Designing a minibinder against a GCN5-related N-acetyltransferase

A tryptophan, presented on a helix among arginines and glutamates, marked the site we will look at. It belonged to a GCN5-related N-acetyltransferase from Actinomycetota, and facing it was a minibinder of 63 residues. Every structure and effect described here was predicted, and none came from measurement.

The target, possibly one domain of the full protein, had this sequence: MTGSGRGHRRGAAPGTPADQAGPRGPSGVRLTRRLRLDPIGPEHARELWRLHRDPGVARWYGGRWTRGEAWESALHMERAWETDGVHKWIAHDRWTGELVGRGGLSRAVVDSLWCLEVGWAVRECFWGLGYASEIGRAGLEFAFDHLGADEVVSFTEVHNLRSRAVMERLGFGYAREIRHGGEPFALYLIRRP

The binder started as: MEHRVRVGDYEVVYRGKDSDERLSEEDVLEYLKYATWVAEEGDKIVFFFRYNGIGFVLTFKKA

The two are predicted to dock like this:
Amino acid sequence: MTGSGRGHRRGAAPGTPADQAGPRGPSGVRLTRRLRLDPIGPEHARELWRLHRDPGVARWYGGRWTRGEAWESALHMERAWETDGVHKWIAHDRWTGELVGRGGLSRAVVDSLWCLEVGWAVRECFWGLGYASEIGRAGLEFAFDHLGADEVVSFTEVHNLRSRAVMERLGFGYAREIRHGGEPFALYLIRRP
Amino acid sequence: MEHRVRVGDYEVVYRGKDSDERLSEEDVLEYLKYATWVAEEGDKIVFFFRYNGIGFVLTFKKA
């Protein structure tokens, strides 16, 4: 319970801004053919907000985010990188710096078991150009080569045919239907080669 | 729970626990130096900042 009442506040000045120690440093940055992938943190909150206002993204990711939702998501992702050594990346064109999307890995619970999952959200103007596959492949390489994972899952709404096609192009096999947030999702799986 | 503090002609709103010490005007002015993201939302100005790994939001509305 959070509540408000009158109290006395000793001044608490912020410490040094931007303490960059930890797993979000250079070791978490990835480069692909066209993309720079940076671990998401609060410095990306504005870009996450912009991304989740994109109609193509909002349709599949719970609608348009408020600024507060983007901020809280960015803080959560920073903590996940610090705690787990893995979460999603923000994706920019490596040459122009243009925001393309976000994606990569996270830990998820599927049927009461912890899994590594891979996903992506790409701005609609960049669909059909292979960016989701490029992000997903970077995620798989990180999982298998850096983290030593034995398998990765991916899942999406059963009618999200575009994302399912990407999973198939990445080499995932369809496994089963699951429930996620009360909706039917298609679960795909890929094992370490 | 919302907490409030007057800073000049603005009412500044932020969330905290009942047990938290309240921010003074001086505290607020110091925190503004560290804003990560500043946004206008209608007649409000919202400051997003991070300190010691903890995120804070201060909302300014003309009193």
């Amino acid at each position: 319970m959070t509540g408000s009442g009158r109290g006395h506040r000793r001044g608490a000045a912020p410490g040094t801004p931007a303490d960059q120690a930890g797993p979000r440093g250079p070791s978490g940055v990835r480069l692909t053919r066209r993309l720079r992938l940076d671990p998401i943190g609060p410095e990306h909150a504005r870009e996450l907000w912009r991304l989740h206002r994109d109609p193509g993204v909002a349709r599949w990711y719970g609608g348009r985010w408020t600024r507060g939702e983007a901020w809280e998501s960015a803080l959560h992702m920073e903590r996940a990188w610090e705690t787990d050594g893995v979460h999603k990346w923000i994706a920019h064109d490596r040459w122009t710096g243009e925001l393309v999307g976000r994606g990569g890995l996270s830990r998820a619970v599927v049927d009461s078991l912890w899994c590594l999952e891979v996903g992506w959200a790409v701005r609609e103007c960049f669909w059909g150009l292979g960016y989701a596959s490029e992000i997903g492949r970077a995620g798989l390489e990180f999982a298998f080569d850096h983290l030593g994972a034995d398998e990765v899952v991916s899942f999406t709404e059963v009618h999200n045919l575009r994302s399912r096609a990407v999973m198939e192009r990445l080499g995932f096999g369809y496994a089963r239907e699951i429930r996620h947030g009360g909706e039917p999702f298609a679960l795909y799986l890929i094992r370490r080669p | 729970m919302e907490h409030r503090v007057r800073v000049g002609d603005y009412e500044v709103v932020y969330r905290g626990k009942d047990s938290d010490e309240r921010l003074s005007e001086e505290d607020v002015l110091e925190y503004l130096k560290y804003a990560t993201w500043v946004a206008e939302e209608g007649d409000k100005i919202v400051f997003f900042f991070r300190y010691n790994g903890i995120g804070f939001v201060l909302t300014f509305k003309k009193a």

That tryptophan was the target's W71, and the binder's T36 and F48 lay against it. The binder's W37, A39, E41 and F48 gathered around the target's R67, while its R50 paired with the target's E78. Each variant was compared with its parent, the best design up to that point.

We begin with V57Y, on the binder's fifth strand, which was predicted to bind more weakly. The valine had only grazed the target's W71, and with tyrosine the binder could not be placed reliably. Perhaps the larger ring lacked room. The valine stayed.

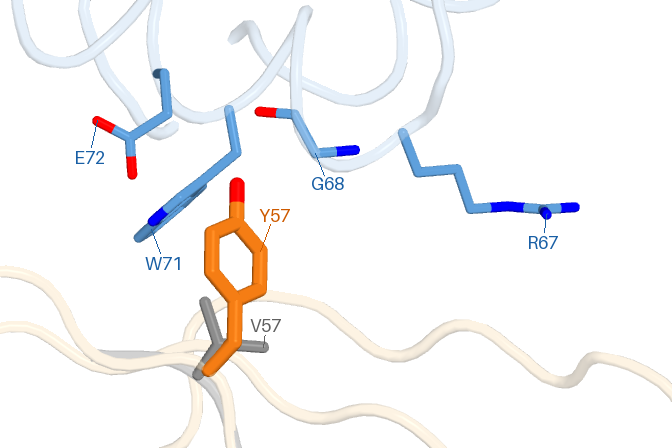
V57Y is overlaid on the parent's pose, with the old side chain gray, the new one orange, and the target's R67, G68, W71 and E72 blue. Only one of the repeated predictions is pictured each time, with dashes for its possible hydrogen bonds; a bond that most other predictions lack is treated as absent in the text.

D27N, in the binder's first helix, was predicted to destabilize the complex. The aspartate had made no lasting contact with the target, yet its neutral counterpart left the binding geometry uncertain. The contacts did not explain this, and the mutation was dropped.

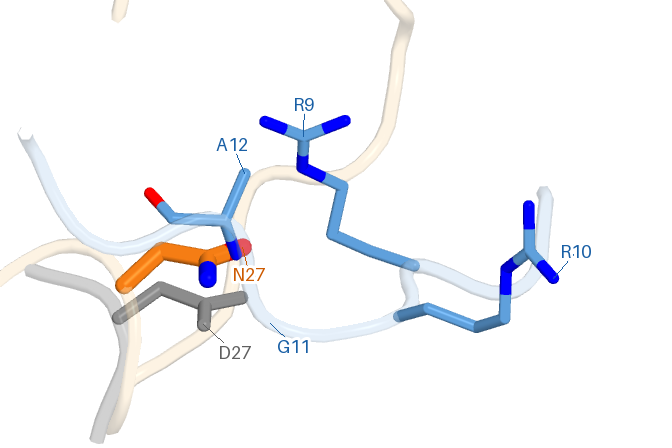
D27N is shown on the parent's pose with target residues R9, R10, G11 and A12.

With T36L, on the third strand, the binder was predicted to bind more tightly. Threonine had rested on the target's W71; leucine kept that contact and also reached the target's P42. A longer, wholly nonpolar side chain plausibly suited these two rings better. The binder also shifted, and its K17 gained a salt bridge to the target's E72, which may have contributed. This variant became the parent.

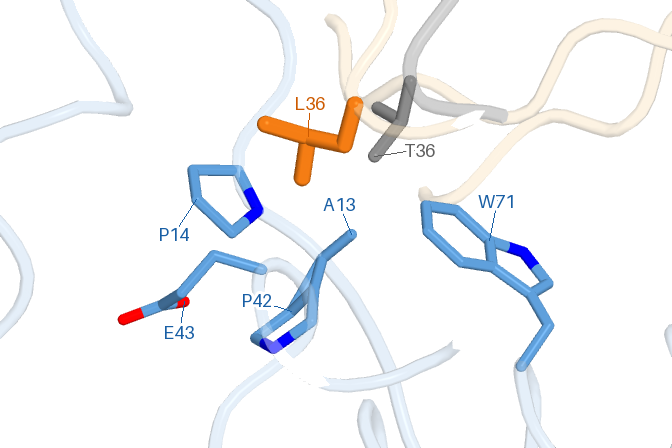
T36L is shown with the target's P14, P42, E43 and W71.

Next door, W37F was predicted to bind far more weakly. The binder's tryptophan had stretched across the target's A45, R46, W49 and R67, whereas phenylalanine gave no dependable pose. Being aromatic was apparently not enough, and the patch may have needed the breadth of an indole ring. Tryptophan was retained.

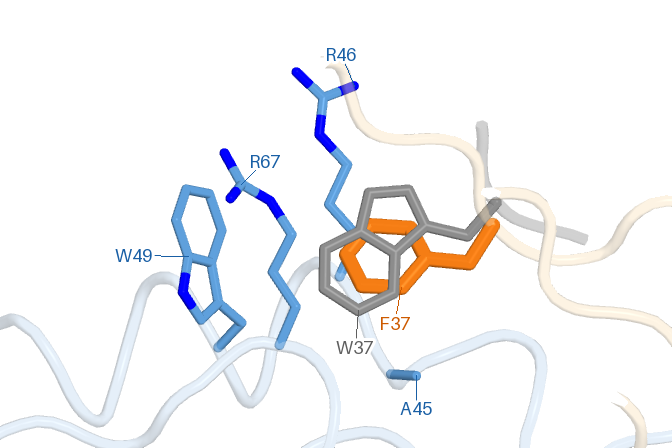
W37F is laid onto the parent's pose beside the target's A45, R46, W49 and R67.

On the fourth strand, F48I was predicted to destabilize the complex greatly. Phenylalanine had lain against the target's R67 and W71, and with isoleucine no convincing arrangement emerged. Both side chains are hydrophobic, so the likely issue was shape: a flat ring can meet arginine and tryptophan in ways a branched chain cannot. The parent stood.

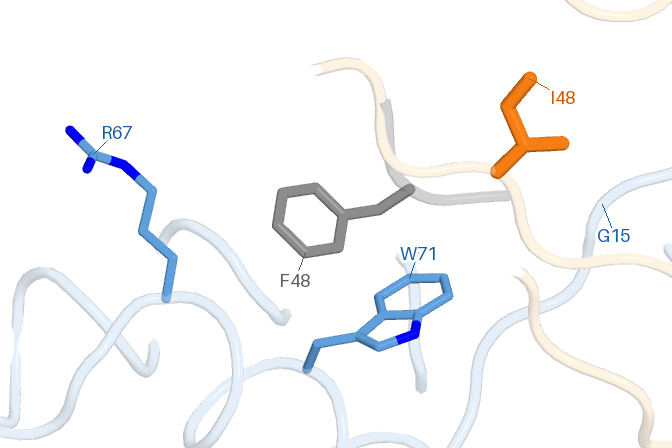
F48I appears on the parent's pose with the target's R67 and W71.

Tighter binding was predicted for K17Y, in a binder loop. Lysine had offered a salt bridge to the target's E72, while tyrosine lay along the target's E72, L75, H76 and R79. Covering this stretch of helix may have been worth more than an exposed charge pair. As the pose adjusted, the binder's D18 gained a salt bridge to the target's R79, and the backbone of its F56 formed a hydrogen bond to the target's W71. K17Y was carried forward alongside T36L.

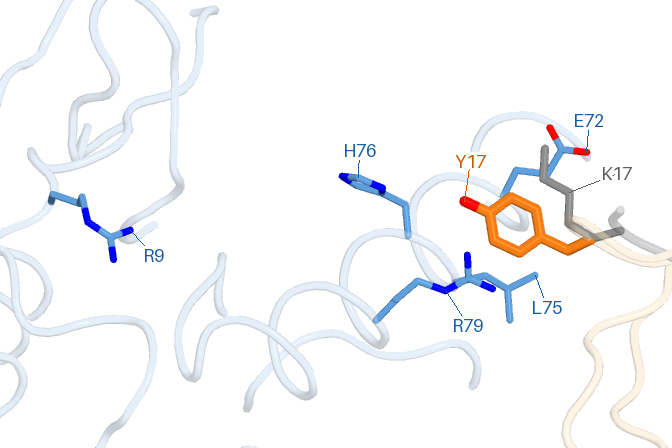
K17Y is shown with the target's E72, L75, H76 and R79.

Back on the fifth strand, V57W was predicted to bind much more weakly. In place of valine's faint touch on the target's W71, tryptophan met the target's E69 and E72, with the binder in a different pose. Together with the earlier tyrosine, this suggested that large rings here were hard to accommodate in the original arrangement. The variant was set aside.

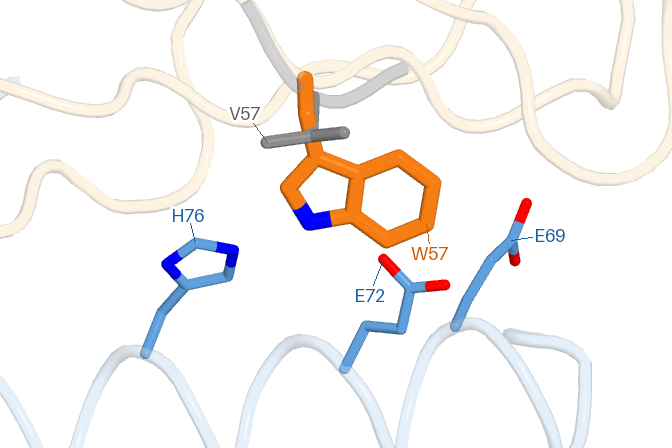
V57W is shown with the target's E69, E72 and H76, the parent overlaid on the new pose.

The loop mutation D18Q left predicted binding about the same. The aspartate's salt bridge to the target's R79 disappeared, the binder moved, and glutamine found no steady partner. That bridge seemed to add little, perhaps because water competes well for charges on a loop. The parent kept its aspartate.

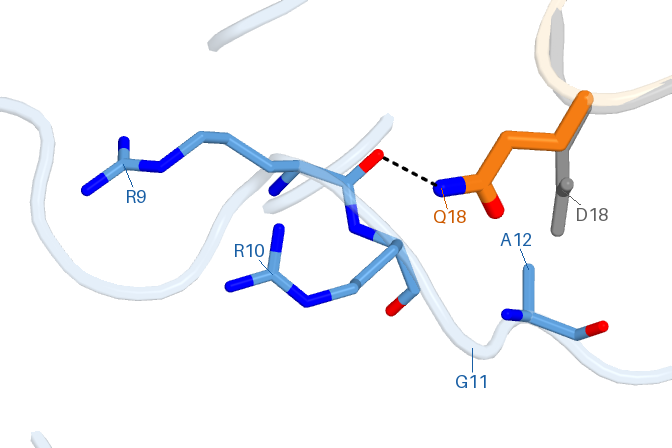
D18Q is shown with the target's R9, R10, G11 and A12, the parent superimposed on the new pose.

F48Y made little difference to the predicted stability of the complex. Although the pose shifted, tyrosine sat against the target's R67 and W71 as phenylalanine had. Compare that with isoleucine: this fourth-strand position appeared to need an aromatic ring, with the hydroxyl optional. Phenylalanine remained.

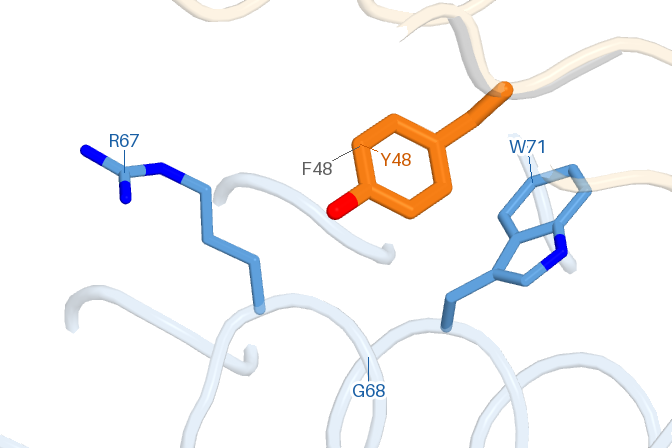
F48Y appears beside the target's R67, G68 and W71, with the parent laid onto the new pose.

G55W, on the fifth strand, was predicted to destabilize the complex severely. Glycine had just brushed the target's W71 and L75, and the tryptophan variant had no trustworthy placement. Having no side chain may have been what let the strand approach the target's helix. The mutation was not kept.

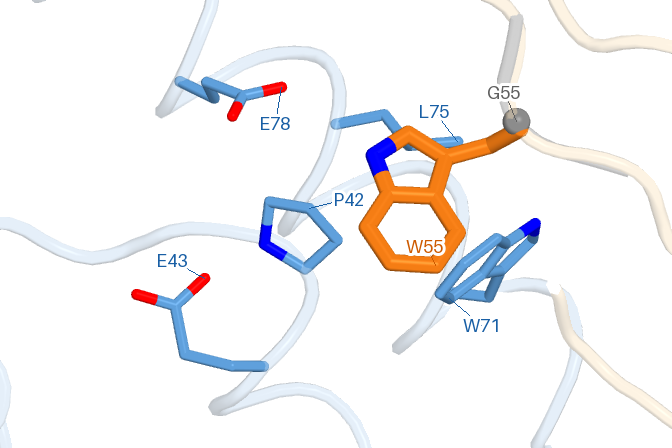
G55W is overlaid on the parent's pose among the target's P42, W71, L75 and E78.

For W37D, the prediction was far weaker binding. The third strand gave up the ring that had covered the target's A45, R46, W49 and R67, and no clear pose remained. You might expect aspartate to suit those arginines, but as with phenylalanine, the loss of broad ring surface probably mattered most. The parent was unchanged.

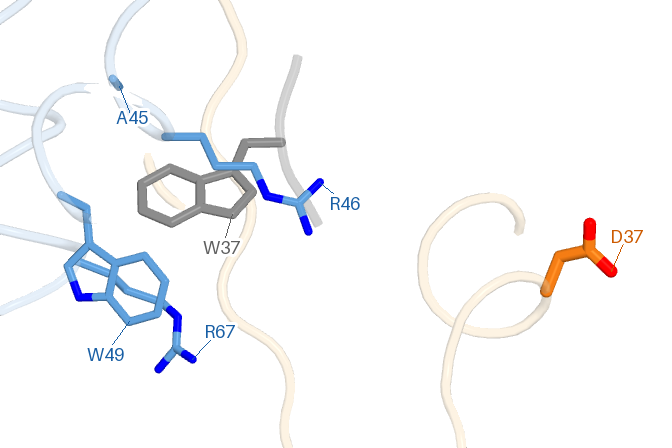
W37D is shown on the parent's pose with the target's A45, R46, W49 and R67.

In the loop, Y17R was predicted to bind much more weakly. Tyrosine had covered the target's E72, L75, H76 and R79, while arginine held on to nothing consistently. The binder shifted, losing the salt bridges from its R15 to the target's E72 and from its D18 to the target's R79, along with its F56 backbone hydrogen bond. Like lysine, arginine seemed a poor substitute for a ring on this surface, so tyrosine stayed.

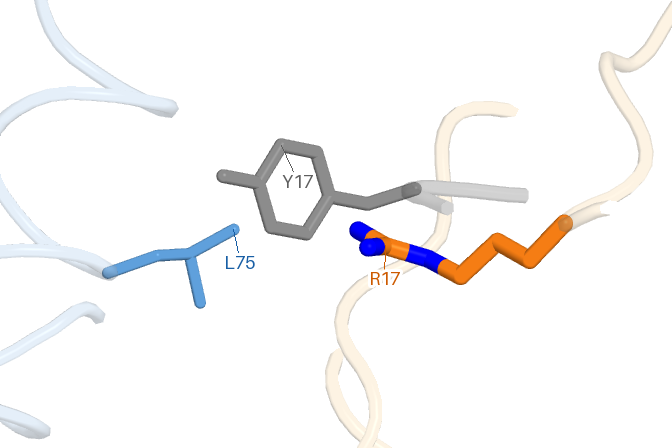
Y17R is shown near the target's L75, with the parent overlaid on the new pose.

R15P, on the second strand, was predicted to destabilize the complex substantially. Arginine's salt bridge to the target's E72 went, and proline made no stable contact. In the shifted pose, the binder's Y17 left the target's E72 and L75, and its D18 parted from the target's R79. Proline lacks the backbone hydrogen used in strand pairing, so distortion may have added to the lost charge; this variant could not separate the two. Arginine was retained.

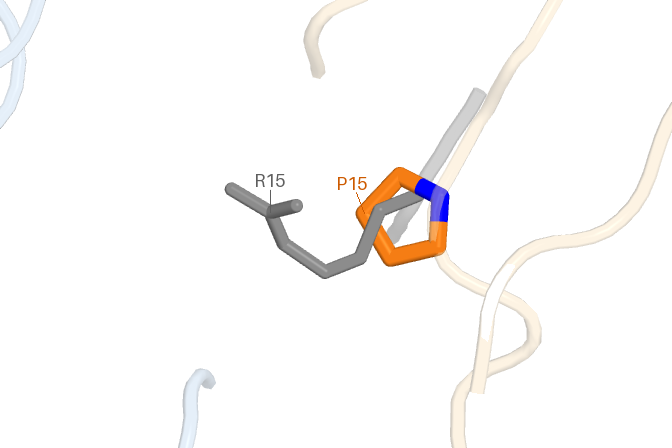
R15P is shown with the parent laid onto the new pose and no target residue near enough to draw.

With E41Q, on the third strand, the binder was predicted to bind far more weakly. Glutamate had both leaned on the target's R67 and formed a salt bridge with it, and glutamine left the pose unresolved. Since the two are nearly the same size, charge was the likely difference. Glutamate kept its place.

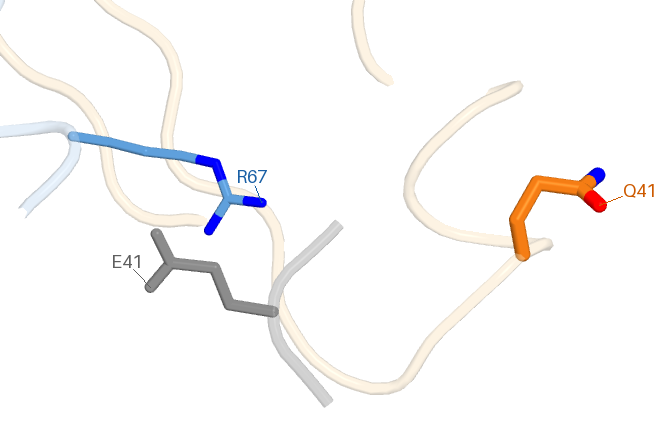
E41Q appears on the parent's pose beside the target's R67.

G55Y was predicted to destabilize the complex greatly. Where glycine had hardly met the target, tyrosine reached its P42, W71, L75 and E78 and hydrogen-bonded to E78. But the binder moved: its R50 lost the salt bridge to that same glutamate, its Y17 left the target's E72, and its F56 lost the hydrogen bond to the target's W71. As with tryptophan, bulk here apparently disturbed the wider fit, despite the new contacts. Glycine stayed.

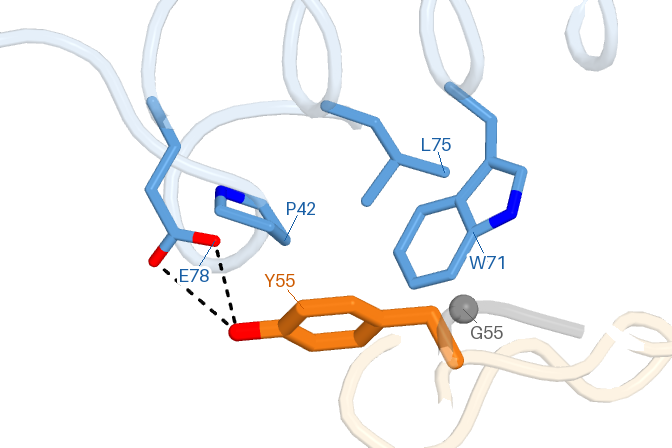
G55Y is shown with the target's P42, W71, L75 and E78.

F49V, on the fourth strand, was predicted to stabilize the complex. Both side chains only skimmed the target's W71, so direct contact did not explain the gain. The pose shifted and the binder's V57 settled against that tryptophan, while its F56 lost the backbone hydrogen bond and its E41 stopped leaning on the target's R67, though their salt bridge persisted. The smaller residue may have let the sheet sit more favorably. This mutation was kept.

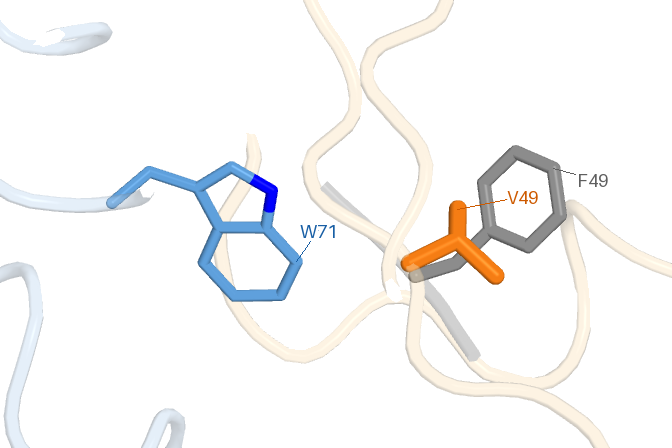
F49V is shown with the target's W71, the parent superimposed on the new pose.

The best design was therefore K17Y/T36L/F49V, which had a confidently modelled interface and was predicted to bind far more tightly than the start.

Its sequence was: MEHRVRVGDYEVVYRGYDSDERLSEEDVLEYLKYALWVAEEGDKIVFFVRYNGIGFVLTFKKA

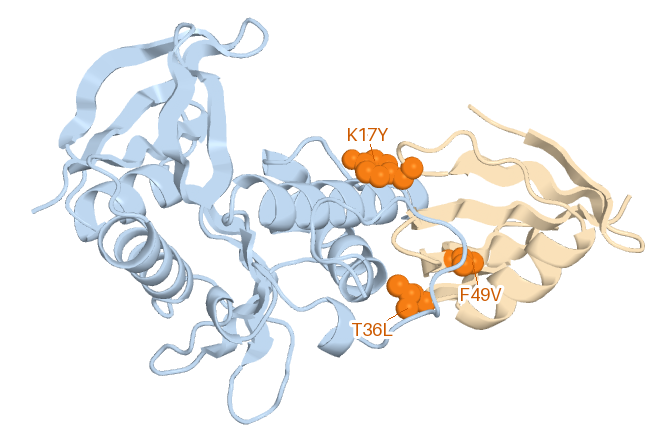
The whole final complex is shown with the target pale blue, the binder pale orange, and the side chains that differ from the start as orange spheres.

So what did this target want from a binder? The predictions favored a sheet carrying well-fitted rings and nonpolar groups: tryptophan at binder position 37 for the patch around the target's W49, phenylalanine or tyrosine at 48 against the target's R67 and W71, and leucine at 36 spanning the target's P42 and W71. At loop position 17 they preferred tyrosine to a long positive side chain, and at 49, valine to phenylalanine.

Among the binder's charges, they favored keeping E41 opposite the target's R67 and R15 opposite its E72, although only proline was tried at 15. The binder's D18 was replaceable by glutamine, its D27 was preferred to asparagine for unclear reasons, and its R50 paired with the target's E78 but was never varied. The changes to avoid, by these predictions, were shrinking the ring at 37, removing it at 17 or 48, neutralizing 41, and putting large aromatics at 55 or 57, where glycine and valine better suited the approach to the target's W71.